# Designing an antibody against a zinc-ribbon domain protein

Target sequence: MFCFKCGAQLPDESMFCPKCGTKVQGDPVPASQTYTLTLDRASQVYVANPPIKVVIDGSIRLSVDNGKTEQVELAPGSHKIELAASFRSAKVDVDLQRDTLIRIGFSRLTGKLTTEVV

Starting antibody Fv (heavy chain HC and light chain LC, each numbered sequentially): VH: EVQLQQSGAELVRPGALVKLSCKASGFTISTRLMHWVKQRPEQGLEWIGWILSGMGARIYDPRFRGKASITADTSSNTAYLQLSSLTSEDAAVYYCATSEPVEEFYLEYWGQGTTLTVSA VL: DIQMTQSPSSLFASLGGKVTITCKASQDIENEVAWFQHKPGKGPRLLIHYASKLQPGIPSRFSGSGSGRDYSFSISNLEPEDIATYYCLQWSSLPTFGGGTKLEIK

Folding the sequences together gives this model.
């Protein structure tokens, strides 16, 4: 098998990558044991409206356009969410114990990338 | 050598449920994204979603939420696509494909396709 | 989601000739585009990834180029086995395919 984070070749029974420490095999989670994380970006009027790039747990990538909503199903427990747009960034740690919505956008006052766990 | 072997053609009735399979060899499915793609003759290719079973993660195209369910069984090295409440619009060829989970999400290897026919 | 507009929808060409297919993305996709060959009864075959990188075992007569939103794919020295439908795919966001280009050789 190969580590999905760093690409190192691993024994097929490995739980963790010895090179980067990433958990390469987790507890099995059937479809009924996931929760939906929703990233909701309200429409905002800007000179430029770049997509917000999102990386979850270092490997799960998506982007959220202005006025759009994106969803991902994840295992219960802790997730690290990194968001970026141009020179703006934010990090959110979420303990996912139920379907959860995060509102994302830009502050009209400061221009900073904002997050609000609902 | 990476290979994806899909289950055989299915003939099902409207309103039924079907589960298509994709058995992988040459890699462990928990380490890569397993994608599903739909093709109708005049519609081209439509991406349905992927599963990263090693992380317990799934993403679907919004058009397929509530229609499609993607699962995996690491003991048999097999990914599954379940389609519910079948209609004539679900009649298509379905492909599984795989990609690396980091940096390069292009669908590198593909299965041979499974034809789904929906008839009364 | 990111729309991929592929042109043309069909092509006729001569053996030994050259064809060019284009895909235009609805936003900058930073070269995160791949090109596939699809023949009936088989799964699609990856030819080019990351706009211009040729997959191992694919002949050099296949090529890709582009940047930003505008991407091109070309086949030179056309051979009979090149009769297929060709698709672009972006993976900058959730994957989406172009509408496809059916290539026929007369």
């Amino acid at each position: 098998m190969f580590c999905f984070k760093c690409g190192a070749q691993l024994p097929d029974e490995s739980m963790f990558c010895p090179k980067c420490g990433t958990k390469v095999q987790g507890d099995p989670v059937p479809a009924s044991q996931t929760y939906t994380l929703t990233l909701d970006r309200a429409s905002q009027v800007y000179v430029a409206n770049p997509p917000i790039k999102v990386v979850i747990d270092g490997s799960i990538r998506l982007s959220v356009d202005n006025g759009k909503t994106e969803q991902v199903e994840l295992a219960p427990g802790s997730h690290k969410i990194e968001l970026a747009a141009s020179f703006r960034s934010a990090k959110v740690d979420v303990d996912l114990q139920r379907d959860t919505l995060i509102r994302i956008g830009f502050s009209r006052l400061t221009g900073k990338l904002t997050t609000e766990v609902v | 050598e990476v290979q994806l072997q899909q289950s055989g053609a299915e003939l099902v009735r409207p309103g039924a449920l079907v589960k298509l399979s994709c058995k992988a060899s040459g890699f462990t499915i928990s380490t890569r994204l397993m994608h599903w793609v739909k093709q109708r003759p005049e519609q081209g290719l439509e991406w349905i979603g992927w599963i990263l079973s090693g992380m317990g993660a799934r993403i679907y195209d919004p058009r397929f939420r509530g229609k499609a369910s993607i699962t995996a069984d690491t003991s048999s090295n097999t990914a599954y696509l379940q389609l519910s409440s079948l209609t004539s619009e679900d009649a298509a060829v379905y492909y599984c494909a795989t990609s690396e989970p980091v940096e390069e999400f292009y669908l590198e290897y593909w299965g041979q396709g499974t034809t789904l026919t929906v008839s009364a | 989601d990111i729309q991929m507009t592929q042109s043309p929808s069909s092509l006729f060409a001569s053996l030994g000739g050259k064809v060019t297919i284009t895909c235009k993305a609805s936003q900058d996709i930073e070269n995160e585009v791949a090109w596939f060959q699809h023949k009936p009864g088989k799964g699609p075959r990856l030819l080019i990834h990351y706009a211009s990188k040729l997959q191992p075992g694919i002949p050099s007569r296949f090529s890709g180029s582009g940047s930003g939103r505008d991407y091109s794919f070309s086949i030179s020295n056309l051979e009979p086995e090149d009769i297929a439908t060709y698709y672009c795919l972006q993976w900058s966001s959730l994957p989406t395919f172009g509408g496809g280009t059916k290539l026929e050789i007369k």

Nothing here is measured in a lab: every structure and outcome is a computer prediction.

## CDR-H2 and the two CDR3 loops

Q: Design 1 makes HC G56R in CDR-H2 and HC P101V in CDR-H3. The glycine forms a backbone hydrogen bond with target A75, and the proline rests on target F4. Is this harmful or helpful?

A: Very helpful, by prediction, and it becomes the template for further changes. HC R56 lies against target A75 and hydrogen-bonds to the target A31 backbone, while HC V101 keeps the F4 contact. Replacing proline may relax CDR-H3, but neither change is tested alone.

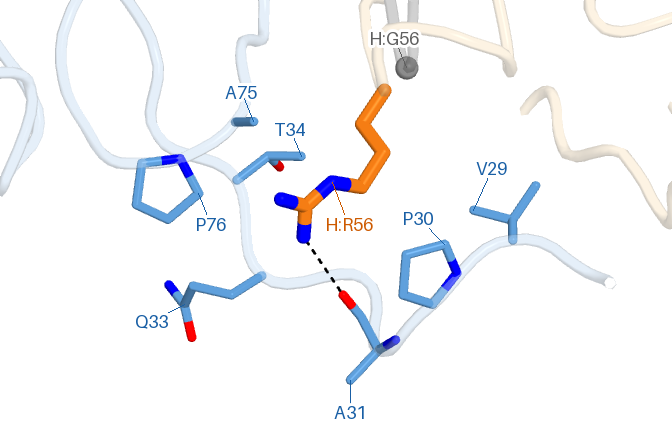
HC G56R near target A31 and A75, with the old side chain gray, the new one orange and target residues blue. Dashes in these pictures mark polar contacts in a single prediction; the text goes by what most predictions agree on, which may be fewer bonds.

Q: HC V101 sits on target F4, and LC S93, in CDR-L3, grazes target S63 and D65. Would HC V101I with LC S93L make design 2 bind any differently from the template?

A: Yes, more strongly in the model, so this is the new template. HC I101 meets target S59, and LC L93 settles against target P51, S63 and D65. The larger nonpolar side chains probably cover more surface, although their shares cannot be separated.

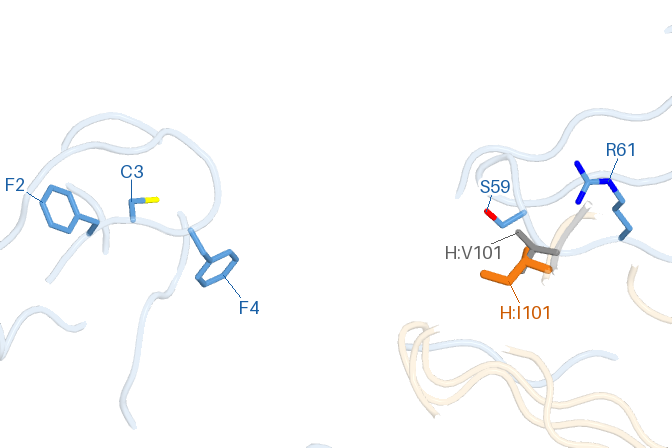
HC V101I near target F4 and S59.

## CDR-H2 along the target's E73 strand

Q: HC R58 hydrogen-bonds to target T34 and holds target E73 through packing, a salt bridge and a backbone hydrogen bond. LC S92 brushes target K53 and S63. If the template acquires HC R58L and LC S92N (design 3), which way does binding move?

A: Probably nowhere; the prediction is flat and the template stays. HC L58 keeps only the packing and backbone bond with E73, and LC N92 makes faint contacts. The E73 salt bridge looks dispensable, though a new one between LC E30 and target K53 may compensate.

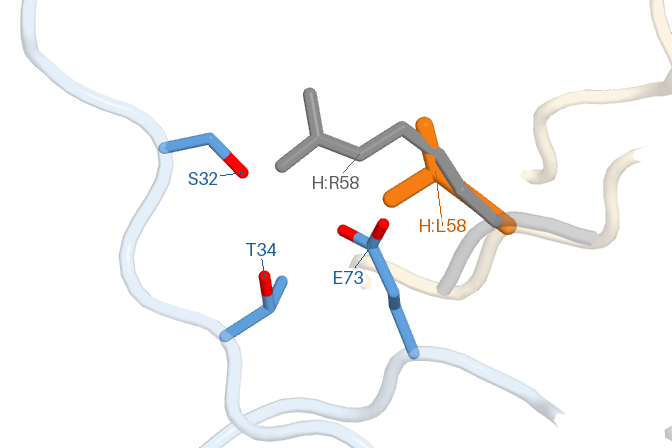
HC R58L near target T34 and E73.

Q: In CDR-H2, HC L52 skims target I60, HC R56 lies on target A31 and A75, HC R58 holds target T34 and E73, and HC I59 rests on target L62 and V72. What happens with design 4, HC L52R, R56A, R58G and I59P?

A: Predicted binding gets much weaker, and the changes are dropped. No reliable complex emerges to inspect. Flexible glycine beside proline, which lacks a backbone NH, could disturb the pairing with the target strand, but any of the four may contribute.

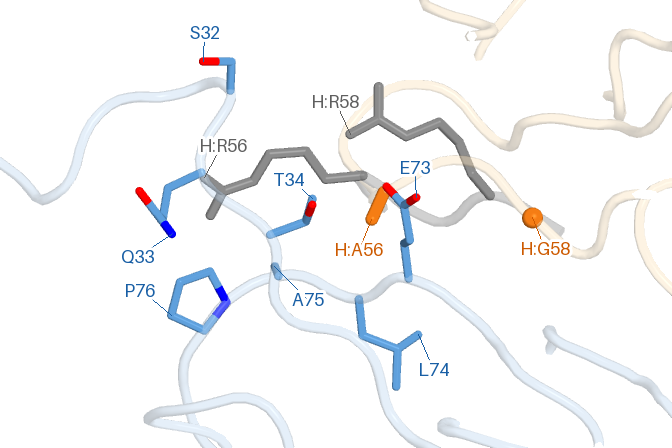
HC R56A and R58G near target T34, E73 and A75.

Q: Design 5 replaces the arginines facing target A31/A75 and T34/E73 through HC R56L and R58H. Which binds more tightly, this variant or the template?

A: The template, according to the model, so it stays. HC L56 touches only target A75. HC H58 keeps the packing and backbone bond with target E73 but loses the salt bridge and T34 bond. Design 3 tolerates those losses, so ring shape or the change at HC 56 may matter more.

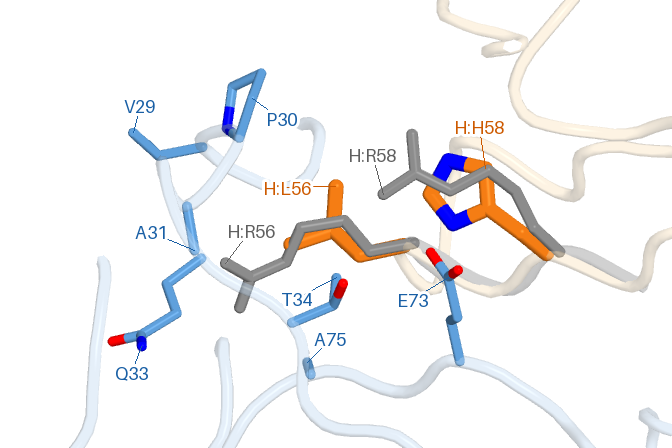
HC R56L and R58H near target A31, T34, E73 and A75.

Q: Design 6 changes the same arginines with HC R56V and R58Y. It adds HC V102I and LC S92Y, where the old residues graze target R61 and K53/S63, respectively. Is binding impaired?

A: Yes, predicted binding falls, and the template stands. HC V56 contacts target V29 and A75, HC Y58 lies on target T34 and E73, and both keep backbone hydrogen bonds to the target. LC Y92 reaches target P51, while HC I102 finds no lasting partner. These contacts do not explain the decline, though HC 58 again carries a ring.

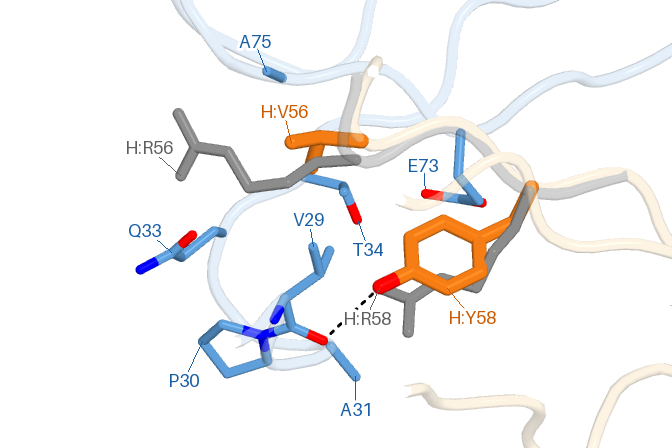
HC R56V and R58Y near target V29, T34, E73 and A75.

## Around target K53, I60 and R61

Q: HC L52 skims target I60, HC M55 covers target D57, S59 and I60, HC E104 leans on target R61, and LC L94 brushes target E70. Is design 7, with HC L52A, M55W and E104A plus LC L94Y, harmful or helpful?

A: Very harmful, the model suggests, and it is set aside. The binder has no dependable placement. Rigid tryptophan may not fit where methionine bends along the surface, but the cause cannot be isolated.

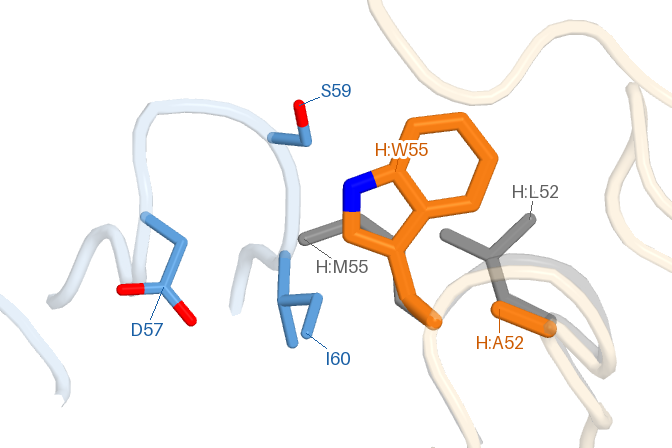
HC M55W and L52A near target D57, S59 and I60.

Q: LC S92 lightly touches target K53 and S63, and LC L93 covers target P51, S63 and D65. Would design 8, LC S92D with L93Y, bind differently from the template?

A: Yes, more weakly by prediction, so it is not kept. LC D92 gains a salt bridge with target K53, and LC Y93 lies across target K53, R61, L62 and S63, leaving P51. HC I59, I101 and E104 lose packing contacts while others form. The tyrosine may unsettle the fit, outweighing the new charge pair.

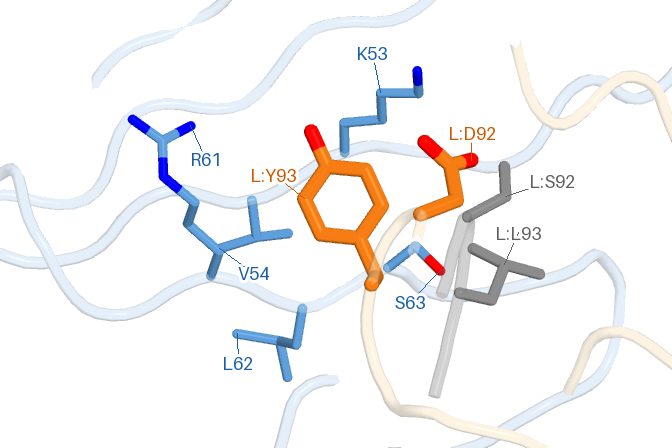
LC L93Y and S92D near target K53, R61 and S63.

Q: HC R56 rests on target A31 and A75, and HC A57 on target I60. If the template acquires HC R56Y and A57R (design 9), where does binding go?

A: Sharply downward, the model predicts, and the template remains. No trustworthy arrangement is found. A long, charged arginine plausibly crowds the nonpolar spot that alanine fills, although the tyrosine could also be responsible.

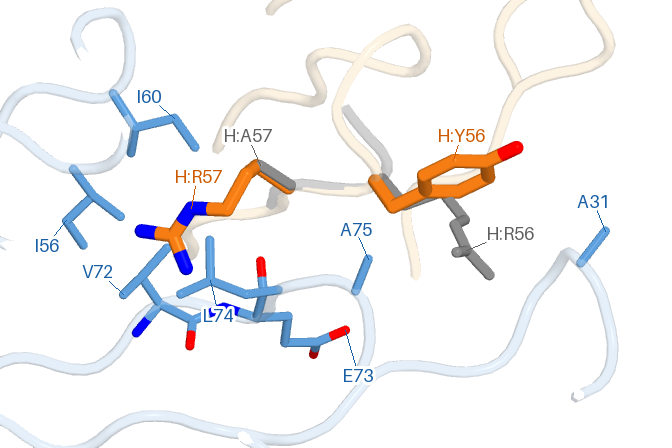
HC R56Y and A57R near target I60, V72 and A75.

Q: In CDR-H3, HC V102 grazes target R61 and HC E104 presses against it. What happens with design 10, HC V102D and E104D?

A: Little; predicted binding is roughly unchanged, and so is the choice of template. HC D104 forms a salt bridge with R61, while HC D102 has no stable contact. An exposed charge pair may barely repay the cost of shedding water.

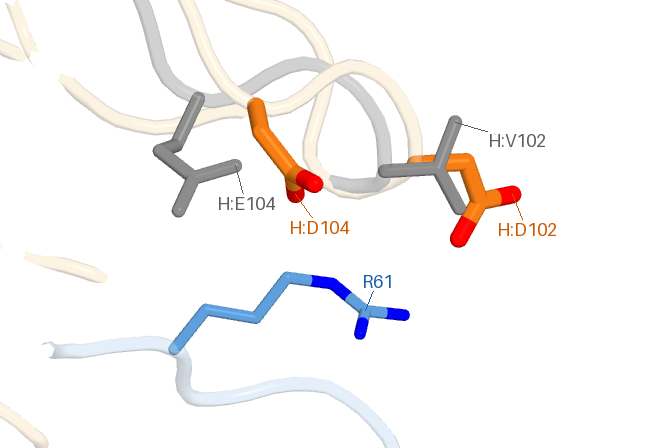
HC E104D and V102D near target R61.

Q: Design 11 changes the same neighbors of target R61 with HC V102E and E104Q. It adds HC T31N and L33F at CDR-H1 positions with no lasting target contact. Which binds more tightly, variant or template?

A: The variant is predicted to, and it becomes the template. HC Q104 lies against target R61 and hydrogen-bonds to its backbone. The rest touch lightly: HC N31 at target M1, F2, F4 and V24, HC F33 at target S59, and HC E102 at target F2. Glutamine's amide can donate a hydrogen bond where glutamate cannot, a plausible but unisolated reason for the gain.

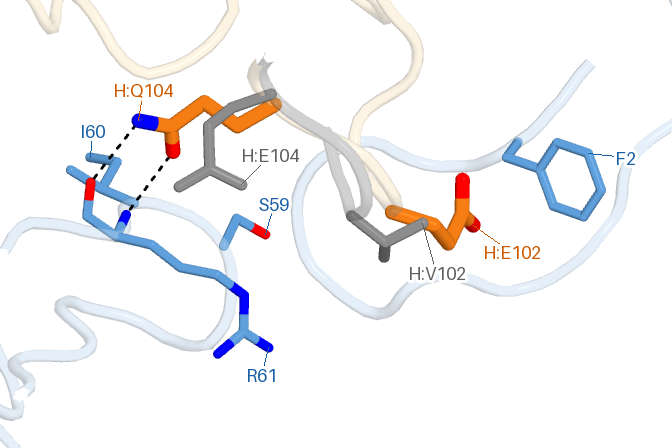
HC E104Q and V102E near target F2 and R61.

## The heavy chain near the target's N-terminal region

Q: HC G54 just reaches target F4, and HC E102 just reaches target F2. Is binding impaired in design 12, HC G54S with E102S?

A: No, it is preserved in the model, and the template stays. Neither serine holds a target contact, and HC M55 leaves target F4. These marginal contacts probably contribute little.

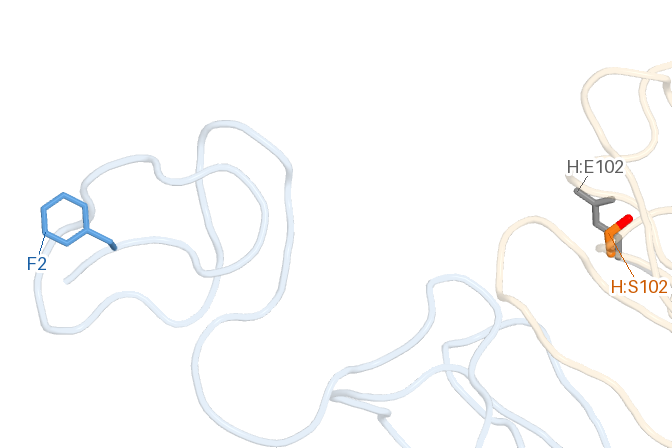
HC E102S near target F2.

Q: HC T28, in CDR-H1, touches and hydrogen-bonds to target Q25, while HC E102 grazes target F2. Is design 13, HC T28I with E102D, harmful or helpful?

A: Neither, the prediction suggests, so it is not adopted. Both new residues lack persistent contacts, and HC M55 again leaves target F4. Isoleucine has no hydroxyl to offer Q25, but water may readily replace that bond.

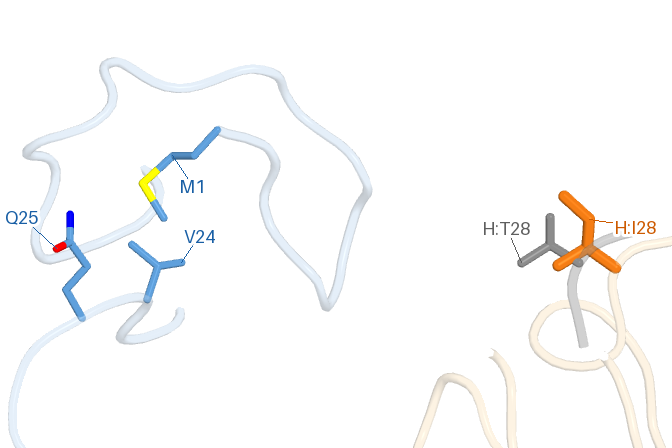
HC T28I near target V24 and Q25.

Q: HC N31 brushes target M1, F2, F4 and V24. HC R56 bonds to the target A31 backbone and rests on target A75. HC E103 and E108 have no regular partners. Would design 14, HC N31D, R56G, E103R and E108D, bind differently?

A: No, essentially no differently in the model, and the template holds. HC G56 makes a backbone hydrogen bond with target A75, and the other three stay clear of the target. That bond may substitute for the arginine's contacts.

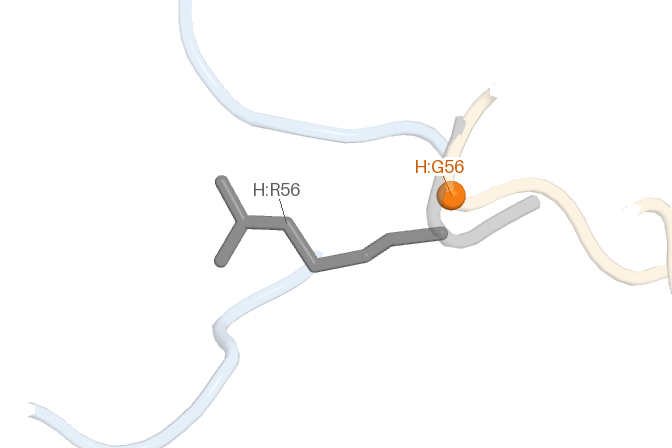
HC R56G, with no target residue close enough to be drawn.

Q: Design 15 pairs HC R56G, at target A31 and A75, with HC N31G, where asparagine skims target M1, F2, F4 and V24. Which direction does binding move?

A: It is expected to stay flat, leaving the template in place. The binder shifts, HC G31 grazes target P18 and G21, and HC G56 again bonds to the target A75 backbone. Arginine thus seems optional here, which hints that HC P101V matters in design 1.

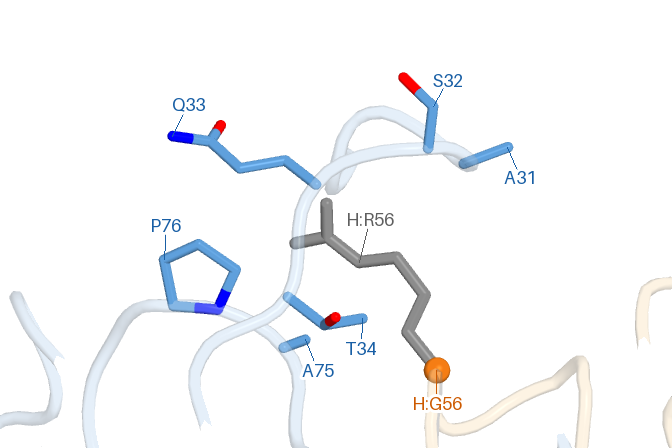
HC R56G near target A31 and A75.

## The edges and center of the site

Q: HC T28 hydrogen-bonds to target Q25, and LC E32, in CDR-L1, forms a salt bridge with target K53. What happens with design 16, HC T28M and LC E32D?

A: Predicted binding hardly changes, and the template is retained. Neither new residue keeps a target contact. Aspartate may be too short to reach K53, but LC E30 takes over the salt bridge, possibly cushioning the loss.

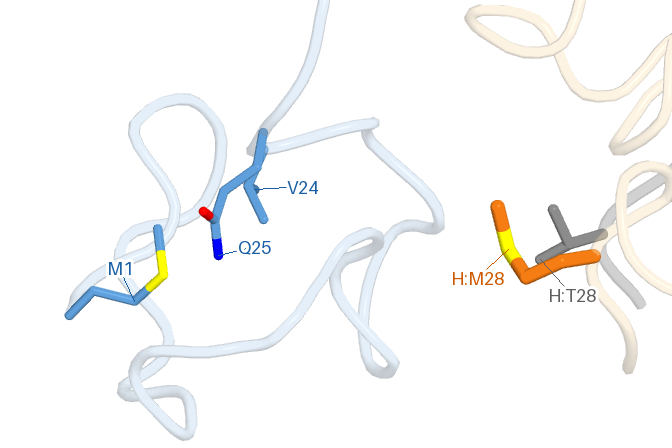
HC T28M near target V24 and Q25.

Q: HC L52 skims target I60, and HC R58 holds target E73 by backbone bond, packing and salt bridge. Design 17 makes HC L52I and R58F. Which binds more tightly, variant or template?

A: The template, by prediction, so the changes are dropped. HC I52 loses touch with the target. HC F58 lies on target T34 and E73, keeping the backbone bond without the salt bridge. HC A57 leaves target I60, and HC M55 trades target F4 and D57 for S59. Either the ring or the branched isoleucine may displace the loop.

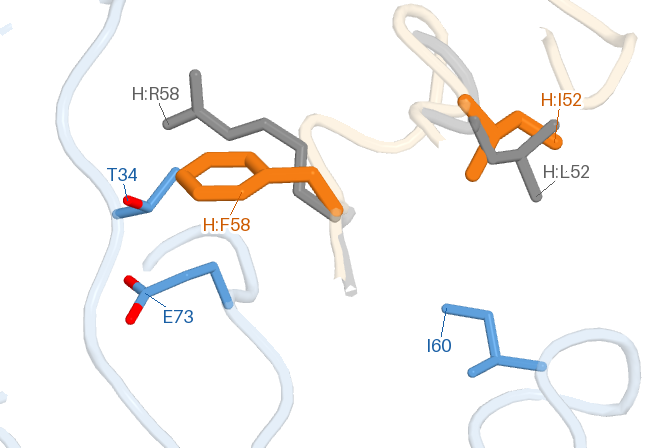
HC R58F and L52I near target T34, I60 and E73.

## What the predictions favor

Design 11 is the best overall, with a confidently modelled interface and predicted binding far stronger than the start. It carries HC T31N, L33F, G56R, P101I, V102E and E104Q, plus LC S93L.

Its sequence: VH: EVQLQQSGAELVRPGALVKLSCKASGFTISNRFMHWVKQRPEQGLEWIGWILSGMRARIYDPRFRGKASITADTSSNTAYLQLSSLTSEDAAVYYCATSEIEEQFYLEYWGQGTTLTVSA VL: DIQMTQSPSSLFASLGGKVTITCKASQDIENEVAWFQHKPGKGPRLLIHYASKLQPGIPSRFSGSGSGRDYSFSISNLEPEDIATYYCLQWSLLPTFGGGTKLEIK

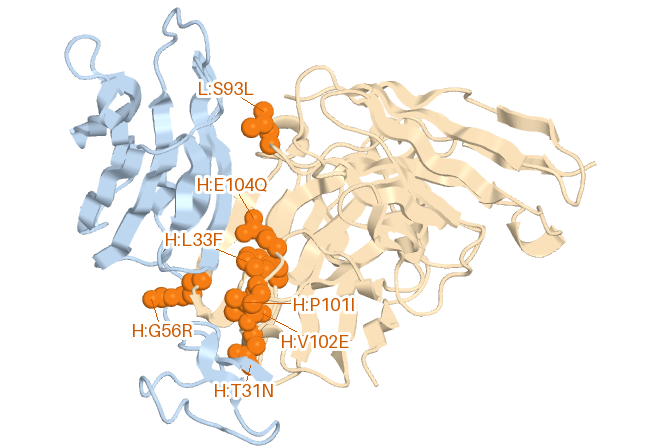
The final complex, with the target pale blue, the binder pale orange and side chains that differ from the start as orange spheres.

The predictions favor a CDR-H2 that pairs with the target's E73 strand through the HC 58 backbone. Nonpolar side chains support it: HC W50 and small A57 on target I60, HC I59 on target V72, and flexible HC M55 by target F4 and D57. Arginine or leucine suits HC 58, and arginine or glycine suits HC 56.

Elsewhere, they favor an aliphatic residue at HC 101 near target F4, glutamine at HC 104 for the target R61 backbone, and leucine at LC 93 over target P51, S63 and D65. An acidic CDR-L1 residue can pair with target K53. HC 28, 31 and 102 appear tolerant.

The changes to avoid, all seen only in combinations, are rings at HC 58, greater bulk at HC 55, HC 57 or LC 93, and glycine with proline at HC 58 and 59. An added salt bridge is no guarantee of better predicted binding; close fit and backbone hydrogen bonds appear to matter more.